# Mutations at the interface between an antibody Fv and a GYF domain-containing protein

The binder covered a patch of strands, loops and helix on its target, a GYF domain-containing protein from Pseudomonadota. Aromatic and aliphatic side chains lay beside several arginines there, making the surface partly hydrophobic and partly basic.

Target sequence: MSDVATLKSATTNKWWVQIRGRAFGPYSIEQMATFLTEGRVRPTTLVSANGKSDWTEARRVMALRGLRKPANANDAEEAANVFVHAEIFSGSWMAFMAALESMGFVCDLGPGLWLVRTRFTSGIIRNALSQTLERGDRFVVIDATRDRLAWFNLGPEVDVRINKVWNGPLRVEAANEQR

Starting Fv sequence: VH: QVQLQQSGPGLVKPSGTLSLTCAVSGASNYHLSLDSWVRQSPGRGLEWIGGIYSNGKINYSPSLKSRVTMSVDQPKNQFSLHLTSVTAADTAVYYCARLDSNGDYWGQGTLVTVSS VL: DIQLTQSPSSLSVSVGDRVTITCRASQAKSNSLAWYQQKPGKAPKLLLYAADKLESGVPSRFSGSGSGTDFTLTISSLQPEDFATYYCQHRDRYSFFGGGTKVEIK

Backbone model:
């Protein structure tokens, strides 16, 4: 009898990524979804649920194949594209970034500037982000969903990521294909 | 075009604090990066001082842990080294470095001399 | 703590020679070993990582091998620009360097 319990329910909100032989992490599964969208984690990138062993190509990890945005999303809600600009002088930047990346797919546009593909409203994002910050920090959220996007000289890697994020699905669907 | 530009004083008095800053330009890859300091002295070769990951995880060299602090100024895309209670043995060329998914980048090096 | 012992400490060689440099770790931990090249007055430059993976832009005459405690950097046919000092680095919780191997003209 195949034991479903061997697929851990702590498919887990802690993931590590190997870059040039060095372990980076931990990251949430939402952060991993963002990295996959951005191309920072490729199908052949080695990942681990413990950061020490069992380094496995991302394409072969069941948890990342079944990755979906929180299932509580209202399918009637439209996908949104928001810009966030922040100036963070405190040690809160990690909590801020974790909160930001938990709310959607993020494209880094430069120091303190992000594009986020999200199901959440700018007000919900503002409330979540403000809880991670201290008095000297500040940010603005701009919902640009109904506008056209244009940019200049952000480099070819960012050119690709912007298009994936701006037009991408809100969900990371499980891949049914085999190698 | 990722560039690391170091700044800070090249002369420090014994028992004082060595402080260096590394400014990173041409990079937007804060999410999967490791910022490090390495020093090199004539008799000791390359010596890793410590590293700070973009997620805030910090590792310091065990031999320097009691005297070293690293920090990040995210809005300025800068990271810094502070080494306290310096002696002549801390005279070295200090390098900053960034490892990310795009490459392994090094600053120009700063000779810091500890002398009365 | 991992200690890295490089050998030899120096080499006197000619252009075209095959060069082999070894790095021995005091413990078998991971194969996360890197090789750096450094020329006088310059910062180190990454050549290889994860024991055998070539960094982008590094000539294919450089190769790496090894696992466990014994690692090797090979230059298949030394070029004039390869005269430098070479360092191994073990990449784990800490990033310890070997003592270096100076490759100089005979």
């Amino acid at each position: 009898m195949s034991d479903v319990a061997t697929l851990k329910s702590a498919t887990t909100n802690k993931w590590w990524v190997q870059i040039r032989g060095r372990a980076f992490g931990p990251y949430s599964i939402e952060q991993m979804a963002t990295f996959l969208t951005e191309g920072r984690v490729r199908p052949t990138t080695l990942v681990s649920a413990n950061g020490k062993s069992d380094w496995t190509e991302a394409r072969r990890v069941m948890a990342l194949r079944g990755l979906r945005k929180p299932a509580n999303a209202n399918d009637a809600e439209e996908a949104a594209n928001v810009f966030v600009h922040a100036e963070i002088f405190s040690g809160s930047w990690m909590a801020f970034m974790a909160a930001l990346e938990s709310m959607g797919f993020v494209c880094d546009l430069g120091p303190g500037l992000w594009l986020v593909r999200t199901r959440f409203t700018s007000g919900i994002i503002r409330n979540a982000l403000s809880q991670t910050l201290e008095r000297g920090d500040r940010f603005v959220v701009i919902d640009a969903t109904r506008d056209r996007l244009a940019w200049f000289n952000l480099g070819p890697e960012v050119d690709v990521r912007i298009n994936k994020v701006w037009n991408g699905p809100l969900r990371v669907e499980a891949a049914n294909e085999q190698r | 075009q990722v560039q690391l530009q170091q700044s800070g004083p090249g002369l420090v008095k014994p028992s004082g604090t060595l402080s260096l800053t590394c400014a990173v330009s041409g990079a937007s890859n804060y999410h999967l990066s490791l910022d490090s300091w390495v020093r090199q002295s004539p008799g000791r070769g390359l010596e890793w001082i410590g590293g700070i990951y973009s997620n805030g995880k910090i590792n310091y060299s065990p031999s320097l842990k009691s005297r070293v602090t690293m920090s990040v100024d995210q809005p300025k895309n800068q990271f810094s080294l502070h080494l306290t209670s310096v002696t002549a043995a801390d005279t070295a060329v200090y390098y900053c470095a960034r490892l990310d998914s795009n490459g392994d980048y090094w600053g120009q090096g700063t000779l810091v001399t500890v002398s009365s | 703590d991992i200690q890295l012992t490089q050998s030899p400490s120096s080499l006197s060689v000619s252009v075209g020679d095959r060069v082999t440099i070894t790095c021995r770790a005091s413990q078998a931990k991971s194969n996360s070993l890197a090789w750096y090249q450094q020329k006088p007055g310059k910062a180190p430059k990454l050549l290889l990582y994860a024991a055998d993976k070539l960094e982008s832009g590094v000539p294919s005459r450089f190769s790496g091998s090894g696992s466990g405690t014994d690692f090797t950097l090979t230059i298949s046919s030394l070029q004039p620009e390869d005269f430098a000092t070479y360092y191994c680095q073990h990449r784990d919780r800490y990033s310890f360097f070997g003592g270096g191997t100076k490759v100089e003209i005979k």

Binder residues are marked HC (heavy chain) or LC (light chain), and each chain is numbered sequentially. All complexes were modelled, and the binding outcomes were predicted from them rather than measured. Each candidate was made from the incumbent, the best design up to that point.

## HC S54D

HC Ser54, in CDR-H2, only grazed target Tyr27 before its mutation to aspartate. The computed verdict was improved binding, and the candidate became the incumbent. HC Asp54 hydrogen-bonded to Tyr27, as did the backbone of HC Leu32 in a shifted pose. A carboxylate is a good acceptor for a tyrosine hydroxyl, which probably outweighed some lost packing against target Arg22 and Arg40.

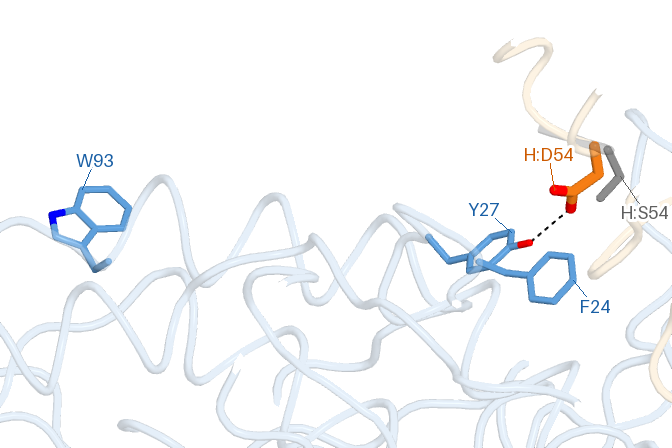
HC S54D beside target Phe24, Tyr27 and Trp93, with the old side chain gray, the new one orange and target residues blue. Only one of the repeated predictions is pictured each time, with dashes for its possible hydrogen bonds; the discussion ignores those that don't recur across predictions.

## LC R91W

Tryptophan replaced LC Arg91 of CDR-L3, which hydrogen-bonded to the backbone of target Arg20 and lay against target Arg22 despite their like charges. Predicted affinity stayed about the same, and the incumbent was retained. The pose shifted, and LC Trp91 rested on Arg22 without the hydrogen bond. Relief from repulsion and the ring's broad surface may have offset that loss.

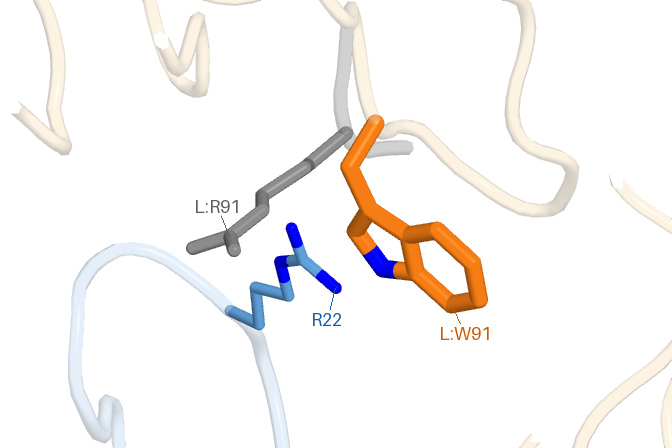
LC R91W at target Arg22, with the old binder superposed on the new pose.

## LC Y49K and LC S95G

Framework residue LC Tyr49, which leaned on target Arg20, became lysine, while LC Ser95, hydrogen-bonded to target Arg22, became glycine. Against the incumbent, predicted binding was judged far worse. The binder could not be placed reliably, so its contacts were unknown. Lysine may have repelled Arg20, and glycine has no hydroxyl to offer Arg22, but the two effects could not be separated.

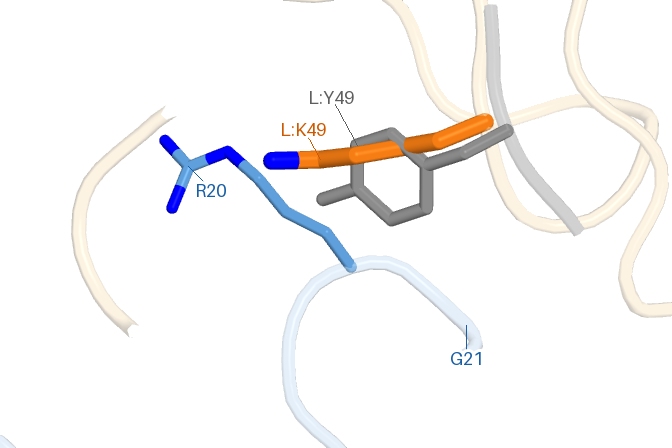
LC Y49K near target Arg20 and Gly21, with the variant superposed on the earlier pose.

## HC D54F and HC S101Q

Phenylalanine replaced HC Asp54, the partner of target Tyr27, and glutamine replaced HC Ser101, which touched target Arg40 and formed a backbone hydrogen bond with target Arg20. The modelled verdict was worsened binding.

In a shifted pose, HC Phe54 met target Phe24, Tyr27, Phe35 and Arg40, while HC Gln101 kept the backbone bond and reached target Ile19 and Arg42. However, HC positions 54 and 32 lost their hydrogen bonds to Tyr27, and HC Asn29 lost its bond to Arg40. The added packing apparently failed to compensate, although neither mutation could be blamed alone.

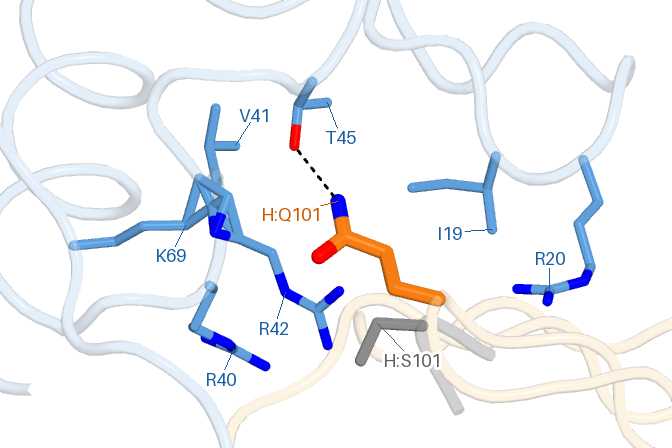
HC S101Q among target residues including Ile19, Arg20, Arg40 and Arg42, with the old binder superposed on the new pose.

## HC L32V

HC Leu32, in CDR-H1, nestled among target Val17, Phe24, Tyr27 and Phe35, with a backbone hydrogen bond to Tyr27. Predicted affinity for the valine variant went down. The binder shifted, and HC Val32 kept the aromatic contacts and met target Ile19 and Arg40, but lost Val17 and the hydrogen bond. The shorter side chain probably reached less deeply into this hydrophobic cluster.

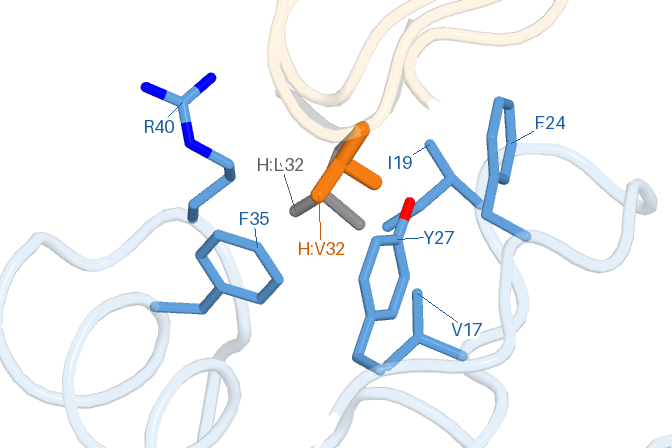
HC L32V among target residues including Val17, Phe24, Tyr27 and Phe35, with the old binder superposed on the new pose.

## HC L32E

The same leucine, seated against target Val17 and the aromatic rings, was mutated to glutamate. Compared with the incumbent, this candidate was predicted to bind far worse. No dependable pose emerged. Burying a carboxylate among nonpolar groups is costly, which would explain a heavier penalty than valine incurred.

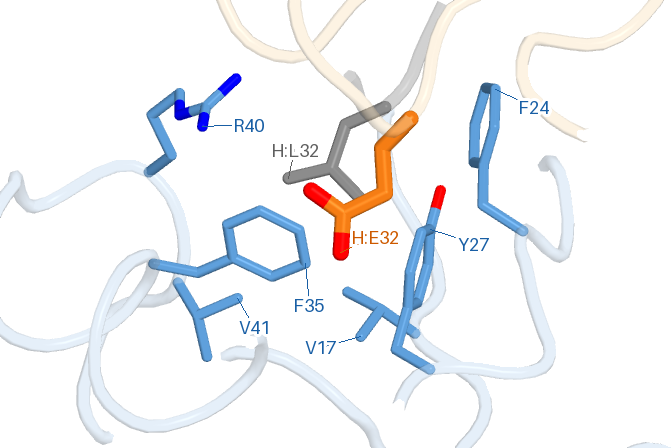
HC L32E among target residues including Val17, Phe24, Tyr27 and Phe35, with the variant superposed on the earlier pose.

## HC D100M

Methionine replaced HC Asp100 of CDR-H3, whose backbone hydrogen-bonded to target Arg20. The computed verdict was greatly worsened binding, and the binder's placement was uncertain. A backbone contact alone did not explain this. The aspartate may have supported the loop's shape or complemented the target's positive charge at a distance.

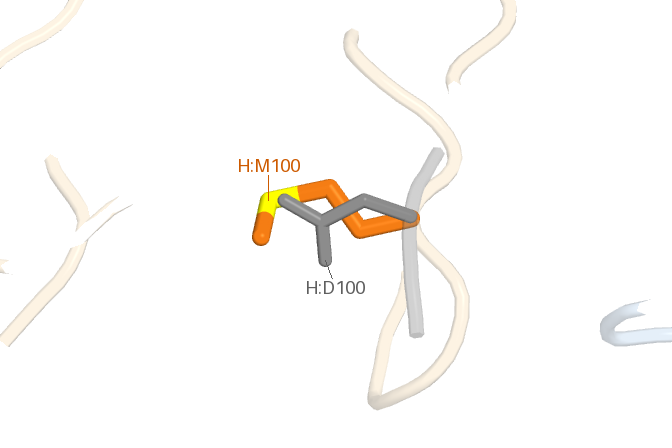
HC D100M superposed on the earlier pose, with no target residue near enough to draw.

## LC E55D

LC Glu55, in CDR-L2, lay against target Arg20 and formed a salt bridge with it. On mutation to aspartate, predicted affinity went up, and the candidate became the incumbent. LC Asp55 preserved both interactions, while HC Leu99 gained contact with target Arg22 and LC Tyr49 with target Gly21. The shorter acid may have let neighbouring residues settle closer to this target loop.

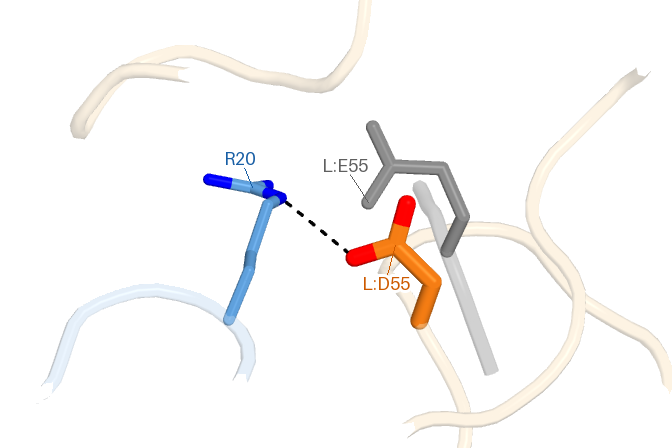
LC E55D beside target Arg20.

## HC L34E and LC R91S

HC Leu34, which touched target Arg22 and Phe24, became glutamate, and LC Arg91, beside Arg22 and bonded to the target's Arg20 backbone, became serine. Set against the incumbent, modelled binding was judged worse.

HC Glu34 formed a salt bridge with Arg22 and still touched Phe24, while LC Ser91 and LC Gln89 hydrogen-bonded to Arg22. However, the bond to the Arg20 backbone disappeared, as did that between LC Ser95 and Arg22. These losses, reduced bulk or the cost of desolvating glutamate may have outweighed the gains.

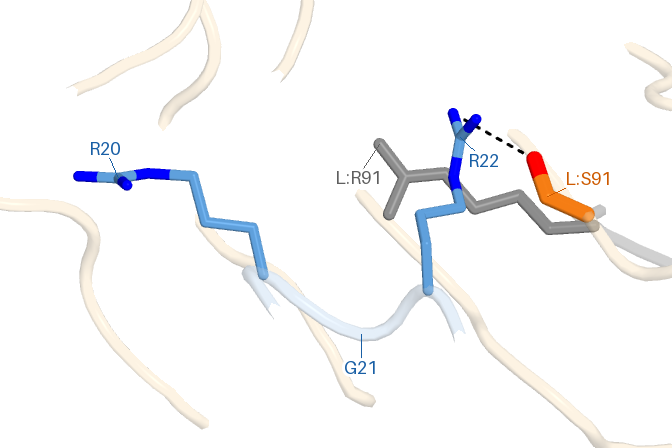
LC R91S beside target Arg20, Gly21 and Arg22.

## LC R91L

LC Arg91, still in contact with target Arg20 and Arg22, was mutated on its own to leucine. Predicted affinity fell. LC Leu91 touched Arg22 but lacked the bond to Arg20, and the shifted pose cost HC Leu34, LC Tyr49 and LC Asp55 some packing on the target. Since tryptophan had been tolerated, a large side chain seemed to matter more here than removing the like charge.

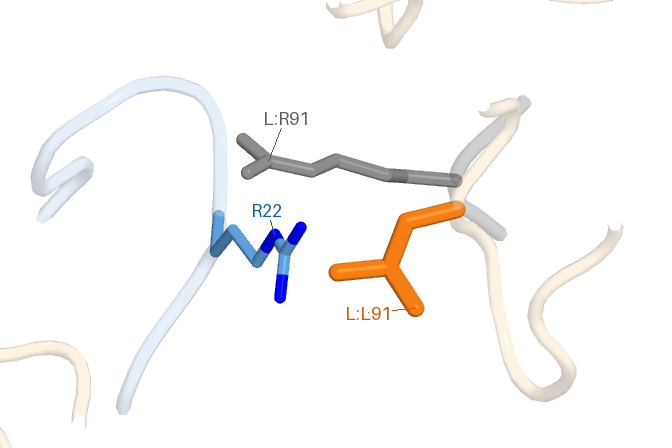
LC R91L at target Arg22, with the old binder superposed on the new pose.

## HC S33D

Aspartate replaced HC Ser33 of CDR-H1, which made only glancing contact with target Phe24. The modelled verdict was much poorer binding, with no trustworthy pose. Losing so slight a contact could hardly account for this, but a charge next to HC Leu32 may have disturbed the loop or its hydrophobic seating.

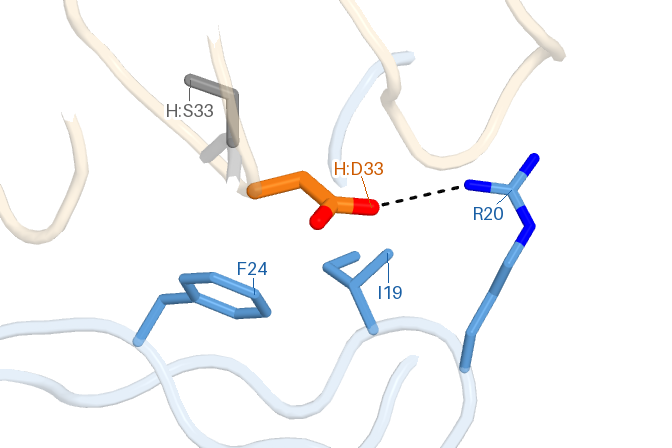
HC S33D near target Ile19, Arg20 and Phe24.

## HC L34Y and LC S95D

Tyrosine replaced HC Leu34, which lay against target Arg22 and Phe24, and aspartate replaced LC Ser95, a hydrogen-bond partner of Arg22. Predicted affinity rose, and both mutations were carried forward.

HC Tyr34 kept both contacts, LC Asp95 formed a salt bridge with Arg22, and HC Tyr53 gained a hydrogen bond to the same arginine. Aromatic rings and a carboxylate are favourable surroundings for a guanidinium group, which plausibly explained the gain, although each mutation's share was unresolved.

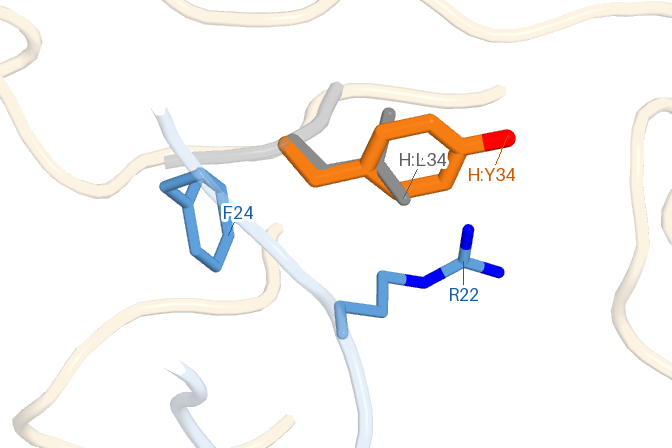
HC L34Y beside target Arg22 and Phe24, with the old binder superposed on the new pose.

## HC S33P and HC L99I

HC Ser33, at the fringe of target Phe24, became proline, while HC Leu99, which contacted target Ile19, Arg20, Arg22 and Phe24, became isoleucine. Relative to the incumbent, computed binding was judged worse.

In the shifted pose, HC Pro33 still only brushed Phe24, HC Ile99 retained Arg20 alone, and HC His31 and HC Leu32 lost packing on target Phe35 and Tyr27, respectively. Proline may have distorted CDR-H1, isoleucine's branching near the backbone may have limited its reach, or both.

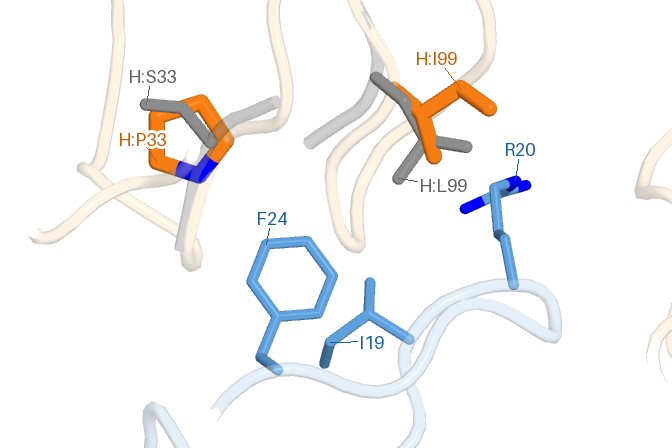
HC L99I and HC S33P near target Ile19, Arg20 and Phe24, with the old binder superposed on the new pose.

## HC S33V

HC Ser33, with its marginal contact to target Phe24, was mutated to valine. The predicted verdict was improved binding, and the candidate became the incumbent. HC Val33 itself still scarcely reached Phe24, but HC Leu32 gained contact with target Ile19, and HC Asn102 formed a backbone hydrogen bond with target Arg20. The benefit was probably indirect, with a small nonpolar residue supporting the loops without aspartate's charge or proline's backbone constraint.

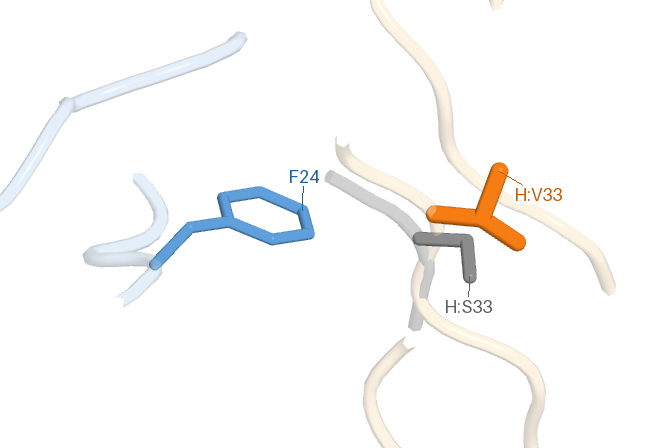
HC S33V beside target Phe24.

## The resulting design and the target's preferences

The best design combined HC S33V, HC L34Y, HC S54D, LC E55D and LC S95D. It was predicted to bind far better than the starting Fv, and its interface was modelled with confidence.

Final sequence: VH: QVQLQQSGPGLVKPSGTLSLTCAVSGASNYHLVYDSWVRQSPGRGLEWIGGIYDNGKINYSPSLKSRVTMSVDQPKNQFSLHLTSVTAADTAVYYCARLDSNGDYWGQGTLVTVSS VL: DIQLTQSPSSLSVSVGDRVTITCRASQAKSNSLAWYQQKPGKAPKLLLYAADKLDSGVPSRFSGSGSGTDFTLTISSLQPEDFATYYCQHRDRYDFFGGGTKVEIK

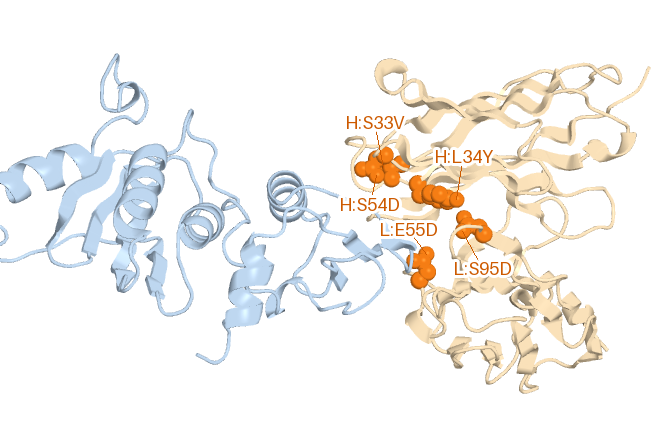
The final complex, with the target pale blue, the binder pale orange and side chains that differ from the start as orange spheres.

On the target's hydrophobic cluster, the predictions favoured leucine at HC position 32, backed by valine at HC 33, with aspartate at HC 54 bonding to target Tyr27. At the basic loop, they favoured pairing each arginine with a short acid and nearby aromatic rings. Target Arg20 was held by LC Asp55, LC Tyr49, HC Leu99 and the CDR-H3 backbone, and target Arg22 by LC Asp95, HC Tyr34, HC Tyr53 and a large residue, arginine or tryptophan, at LC 91.

The predictions disfavoured acids at HC 32 or 33, shortening HC Leu32, methionine in place of HC Asp100, and leucine at LC 91. Paired mutations also cast doubt on lysine at LC 49, phenylalanine at HC 54 and isoleucine at HC 99, without isolating their effects. Added contacts, even a salt bridge, did not ensure better predicted binding when established hydrogen bonds were lost.